The target is a DUF222 domain-containing protein from Kribbella qitaiheensis, possibly just one domain of it.

Target sequence: MFESNLEELDARATLASAAHLHEQRKRIDVALIEHALHFADLHPDPATIPGHPSPAPGGERGKVYGGHGCPGVAEFAPAEFGAVTGRGKVAAAHYIGQSLALRHRLPATWEQVRNGHATEWKARQVATACLGLTEDAAAIVDQRVAPILDTLTPLRVERIVRAAKWQADPEAARAEAEEKACARGVWPGPHR

Starting minibinder: HLSPEEQAEVAFMKDALLSQVRALGTPEAEEIAREVEETGNNAEILDELTEEFLDAYAESLAQ

Structure prediction before any mutation:
Amino acid sequence: MFESNLEELDARATLASAAHLHEQRKRIDVALIEHALHFADLHPDPATIPGHPSPAPGGERGKVYGGHGCPGVAEFAPAEFGAVTGRGKVAAAHYIGQSLALRHRLPATWEQVRNGHATEWKARQVATACLGLTEDAAAIVDQRVAPILDTLTPLRVERIVRAAKWQADPEAARAEAEEKACARGVWPGPHR
Amino acid sequence: HLSPEEQAEVAFMKDALLSQVRALGTPEAEEIAREVEETGNNAEILDELTEEFLDAYAESLAQ
Repeated sequence: MFESNLEELDARATLASAAHLHEQRKRIDVALIEHALHFADLHPDPATIPGHPSPAPGGERGKVYGGHGCPGVAEFAPAEFGAVTGRGKVAAAHYIGQSLALRHRLPATWEQVRNGHATEWKARQVATACLGLTEDAAAIVDQRVAPILDTLTPLRVERIVRAAKWQADPEAARAEAEEKACARGVWPGPHR
Repeated sequence: HLSPEEQAEVAFMKDALLSQVRALGTPEAEEIAREVEETGNNAEILDELTEEFLDAYAESLAQ
């Protein structure tokens, strides 16, 4: 279907044209993630480049934006990516981090997005939810989320992330209990 | 009313919570474990039991 004159489309043709645009948008969203990944690959942590001199104070360092298991990226690269994609430095670093997390930490979920079977922005939200997780916990999330991503609400994602964290780490409940104690003003030790 | 996916999610929550509760091993934790095992397919009740467990654990850390 081609939409050279939208006002002449009947209801069925309008829906067909909208479905086509939806499919095109999905492909564009995937391609943008792929460009973020490639740009990150072209700007690795400077310390990992053979023969690269030690950074001077204030020189460019590498940062890990995607969480455990992701490669580092030269810290000035996000601003450059952001300038051409309409994002500020912080938002661009976040987007690059989400992209790296999908490739390196959530490969089954990423495959569903790449194939058009799952919604790109939902996958990026899962990547964000996993940022603090160990690699093992993120792998559990990936297995659970990939087949059902488009049915998930933010609350269900949070439940899956907590369950994965607790399954992967025998100390996870202690860490959460310590955070809960701090939030209430109750600290480990003799205070009361 | 739960779909098969939602039932699997509840089972996953139950297993993860039971793992942590049983690792703690106190009489209070064992009571929470029994309540978790007896809870049907109700994610909201499991959320409440999770908070009850974390509250009990946080209090034990403050001692």

All structures and binding effects described here were predicted by computer, not measured.

The first variant, Thr50→Ala, scored far below the starting design and was dropped. In the binder's third helix, Thr50 had rested against the target's Arg162 and Trp166. With alanine, no reliable binding pose emerged, suggesting that this design depended on threonine's extra bulk.

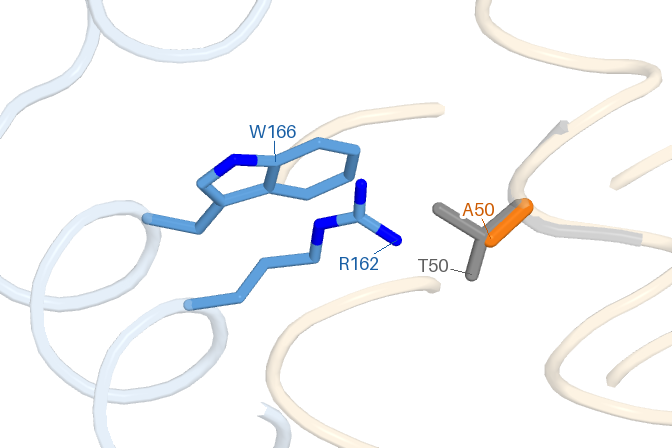
Thr50→Ala overlaid on the earlier pose near the target's Arg162 and Trp166, with the old side chain gray, the new one orange and target residues blue. Dashes in these pictures mark polar contacts in a single prediction; some don't hold up in repeat predictions, and the text doesn't count them.

Gln20→Phe, in the first helix, was predicted to weaken binding sharply. Gln20 had hydrogen-bonded to the target's backbone at Trp166, Asp169 and Ala173. A phenyl ring cannot make those bonds, which may be why the variant found no convincing placement.

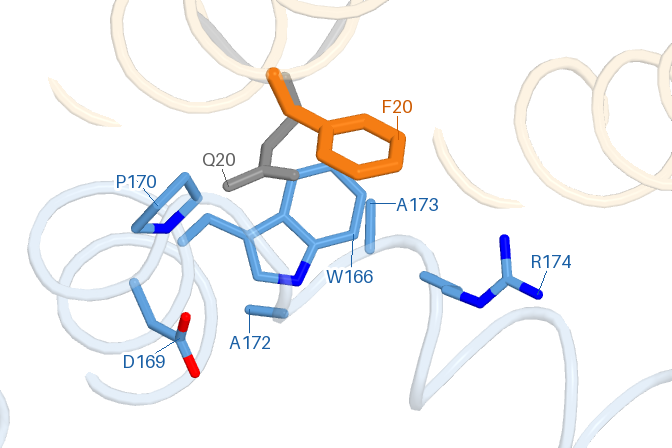
Gln20→Phe overlaid on the earlier pose, near the target's Trp166, Asp169 and Ala173.

Pairing Gln20→Lys with Ala62→Leu also ranked far worse. Lysine can donate hydrogen bonds but lacks glutamine's neutral amide, while Ala62 had only grazed the target from Val186 to Gly189. The complex could not be modelled reliably, and neither change can be blamed alone.

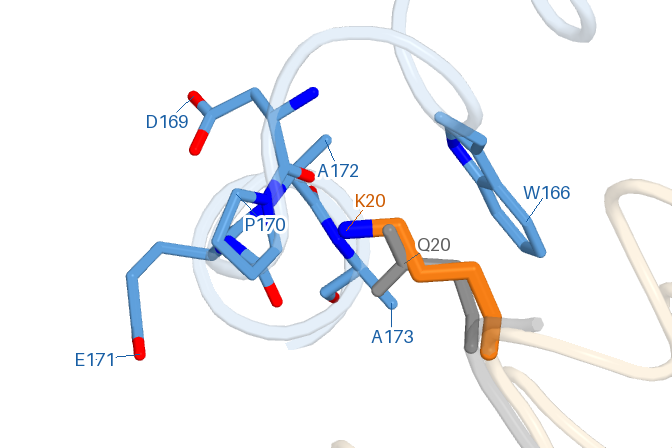
Gln20→Lys overlaid on the earlier pose, near the target's Trp166, Asp169 and Ala173.

Met13→Tyr was predicted to strengthen binding and became the baseline. Both side chains reached from the first helix to the target's Arg159, but a flat ring may suit arginine's planar, charged tip better. The binder's Glu6 also gained a salt bridge to the target's Arg156, although Glu51 lost its bridge to the target's Arg162.

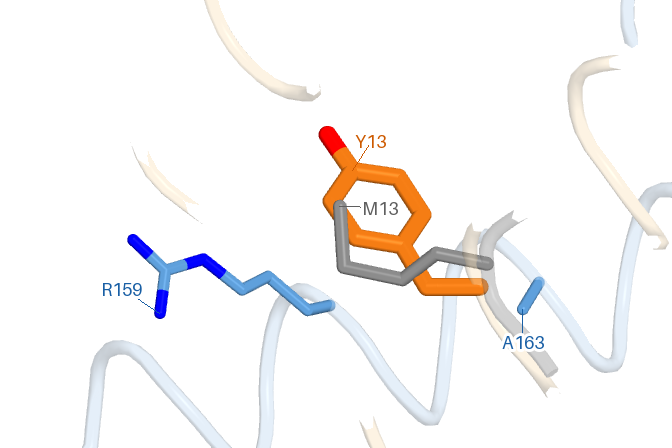
Met13→Tyr beside the target's Arg159 and Ala163.

Tyr13→Ser scored below this baseline. Serine only brushed the target's Arg159 and Ala163, and the binder's Ala43 lost its packing against Arg159 too. The short side chain probably left the arginine poorly covered.

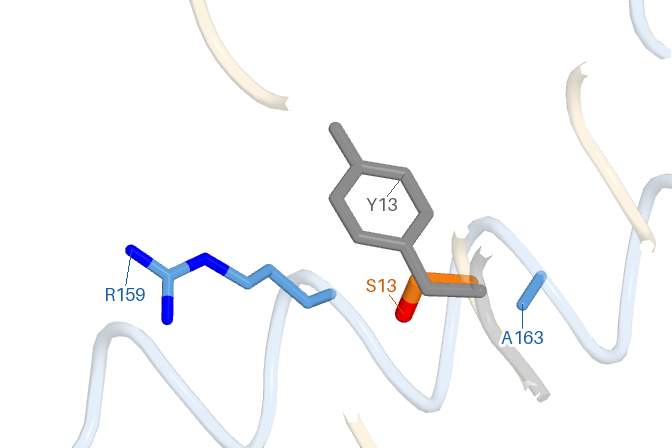
Tyr13→Ser beside the target's Arg159 and Ala163.

For Tyr13→Leu, the predicted effect was strongly negative. Where tyrosine had lain against the target's Arg159, leucine yielded no dependable pose. Since even serine fared better, size alone was not the explanation. Leucine's branched shape may have fitted less well than a ring or a flexible methionine.

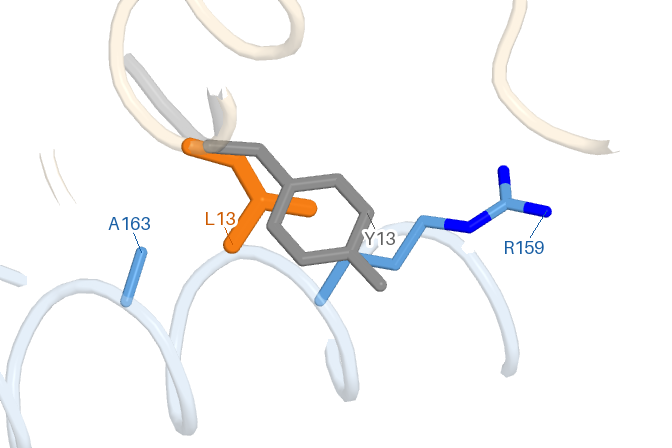
Tyr13→Leu overlaid on the earlier pose, near the target's Arg159 and Ala163.

Leu54→Ala ranked far worse than the baseline. From the third helix, leucine had packed against the target's Lys180, whereas alanine hardly reached it or Ala177. The binder's Thr50 also lost contact with the target's Arg162. Lysine's long hydrocarbon stem apparently benefited from a sizable nonpolar neighbor.

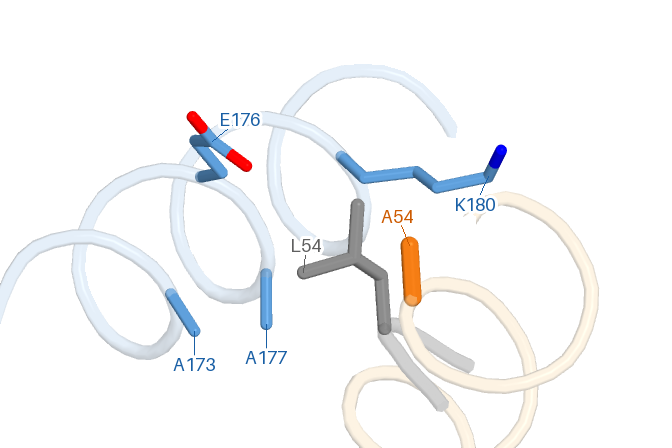
Leu54→Ala beside the target's Ala177 and Lys180.

Phe12→Glu was predicted to be very harmful. The first-helix ring had covered the target's Ile140, Arg144, Ala163 and Ala164, and no trustworthy pose remained without it. Despite the nearby arginine, this largely nonpolar patch was probably a costly place to bury a charge.

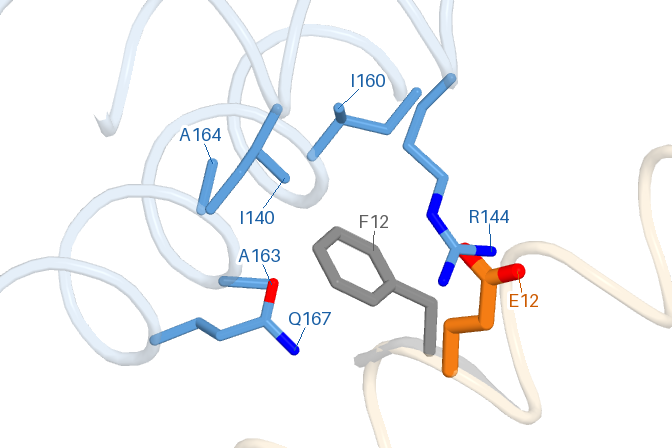
Phe12→Glu overlaid on the earlier pose, near the target's Ile140, Arg144, Ala163 and Ala164.

Together, Glu5→Gln and Gln20→Met scored far below the baseline. Gln5 still touched the target's Ile148. Met20 kept the packing against the target's Trp166 and Ala173 but lost the hydrogen bond to Trp166's backbone. That loss was the likelier cause, though the changes were not tested separately.

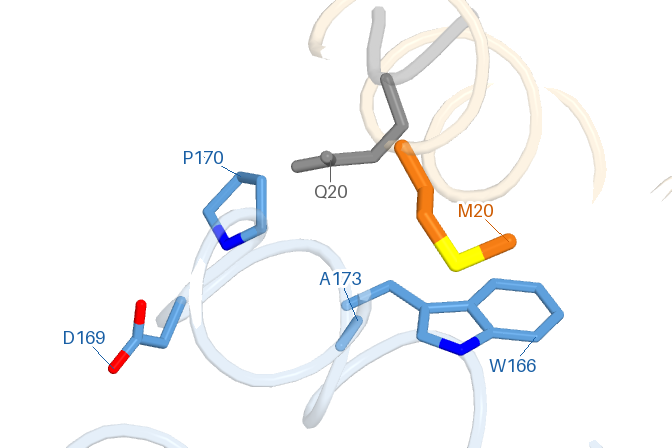
Gln20→Met beside the target's Trp166, Asp169 and Ala173.

Ala43→Pro ranked better and was carried forward. Like alanine, proline sat against the target's Arg159, and the binder's Tyr13 now also reached the target's Trp166. Proline restricts the backbone and is often tolerated near the start of a helix, so it may have steadied this end of the third helix.

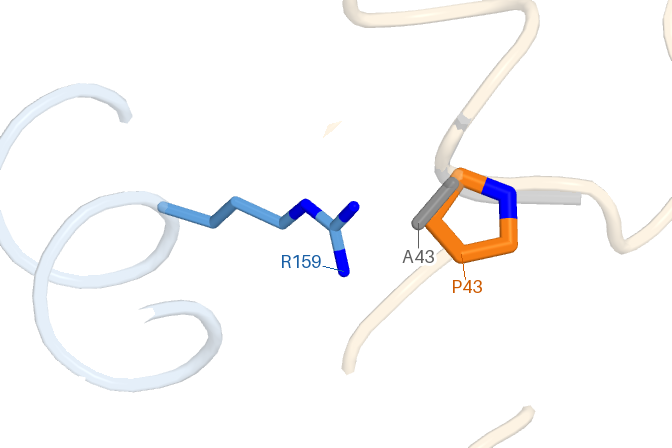
Ala43→Pro beside the target's Arg159.

Glu59→Arg was predicted to be harmless but no improvement, so the baseline stayed. Glu59, in the third helix, had formed a salt bridge with the target's Arg184, while arginine made no lasting target contact. The bridge evidently contributed little, as is common for exposed charge pairs.

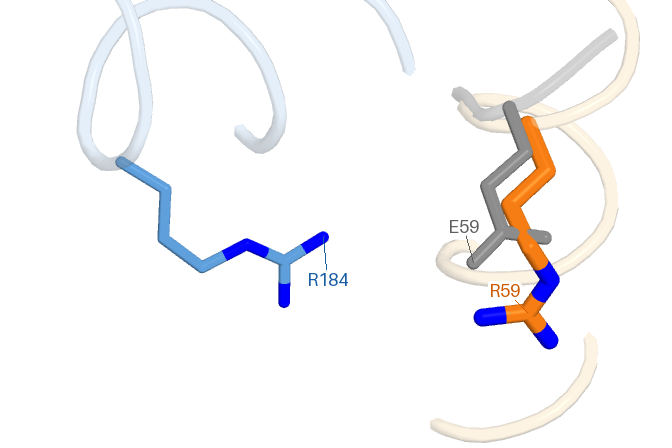
Glu59→Arg near the target's Arg184.

Combining Pro43→Ala with Thr50→Ala scored about level with the baseline and was not kept. Ala43 still met the target's Arg159, and Ala50 retained Trp166 but lost Arg162, which formed a salt bridge with the binder's Glu51 instead. This sequence differed from the very first variant only by Tyr13, suggesting that tyrosine made the smaller residue at position 50 tolerable.

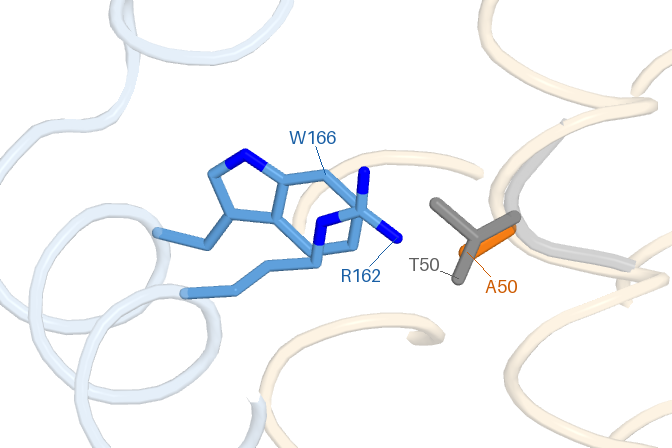
Thr50→Ala beside the target's Arg162 and Trp166.

The predicted effect of Arg34→Glu with Tyr57→Met was negative. Position 34, in the second helix, had no consistent target contact in either form. Met57 kept tyrosine's contacts with the target's Arg174 and Ala177 but lost Ala173. The missing ring may have mattered, although an effect of the charge reversal could not be excluded.

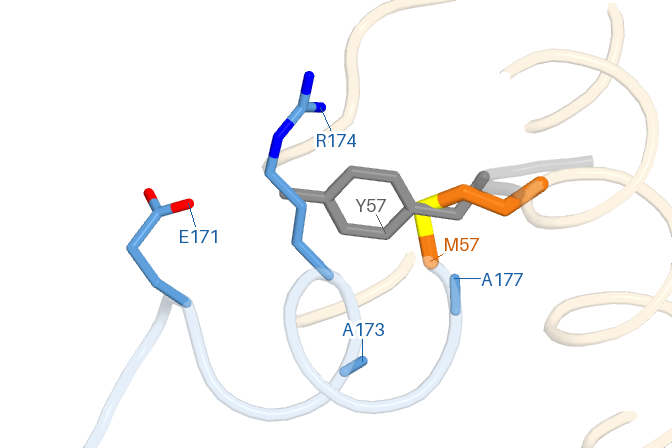
Tyr57→Met beside the target's Ala173, Arg174 and Ala177.

Ala16→Met was predicted to weaken binding greatly. Alanine had nestled between the first helix and the target's Ala163 and Trp166, while methionine kept only Ala163. The binder's Gln20 also lost its backbone hydrogen bond to Trp166, and Thr50 lost its packing there. The longer side chain probably wedged the surfaces apart.

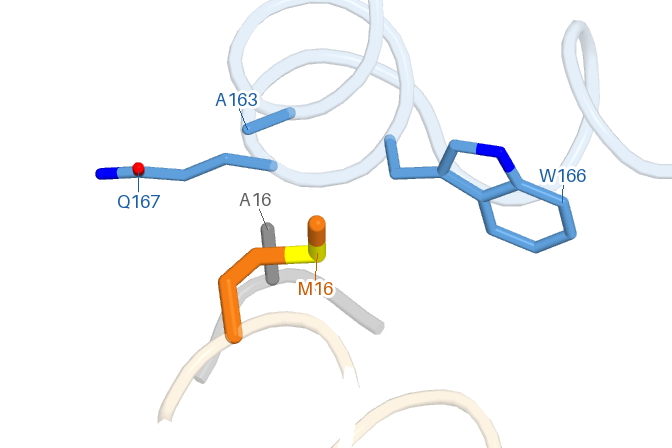
Ala16→Met beside the target's Ala163, Trp166 and Gln167.

Glu5→Asp with Ala62→Met scored above the baseline and replaced it. Asp5 preserved the contact with the target's Ile148. At the far end of the binder, Ala62 had merely skimmed the target's Val186, whereas Met62 settled against Ala181. That added nonpolar contact was a plausible source of the gain, but neither change was tried alone.

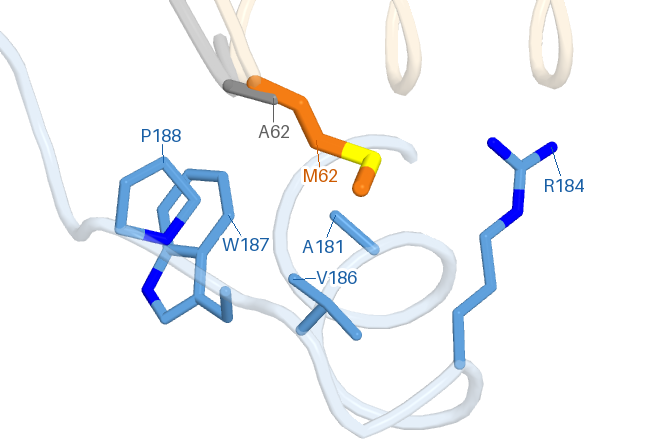
Ala62→Met near the target's Ala181, Arg184 and Val186.

Ala16→Val ranked worse and was discarded. Valine kept alanine's contacts with the target's Ala163 and Trp166 and added Gln167. However, the binder's Tyr13 and Leu17 lost Trp166, and Phe12 lost the target's Ala164. As with methionine, extra bulk seemed to displace its neighbors.

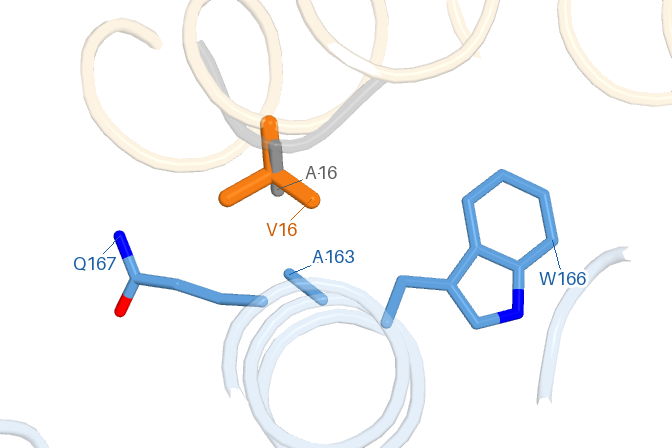
Ala16→Val beside the target's Ala163, Trp166 and Gln167.

The best design overall carried Glu5→Asp, Met13→Tyr, Ala43→Pro and Ala62→Met. It ranked far better than the start, and its interface was predicted with confidence.

Final sequence: HLSPDEQAEVAFYKDALLSQVRALGTPEAEEIAREVEETGNNPEILDELTEEFLDAYAESLMQ

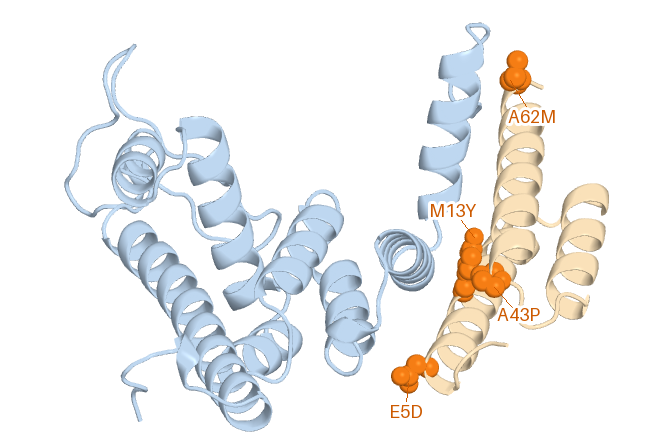
The final complex, with the target pale blue, the binder pale orange and side chains that differ from the start shown as orange spheres.

For this target, the predictions favor a binder that packs its first and third helices around the target's Trp166. On the first helix, they favor phenylalanine at position 12 over the target's nonpolar patch, tyrosine at 13 against Arg159, a small alanine at 16, and glutamine at 20 to hydrogen-bond with the target's backbone.

On the third helix, they favor proline at 43 and leucine at 54 against the target's Lys180. Threonine at 50 is the safer choice, though it appeared less critical with Tyr13 present. Support for tyrosine at 57, methionine at 62 and aspartate at 5 comes only from paired changes. The binder's Glu9, Asp47, Glu51 and Asp55 form modelled salt bridges with the target's arginines and Lys180, but none was changed, and the bridge from Glu59 appeared dispensable.

The predictions argue against a charge like glutamate at position 12, serine or leucine at 13, added bulk at 16, losing the amide at 20, and trimming Leu54 to alanine.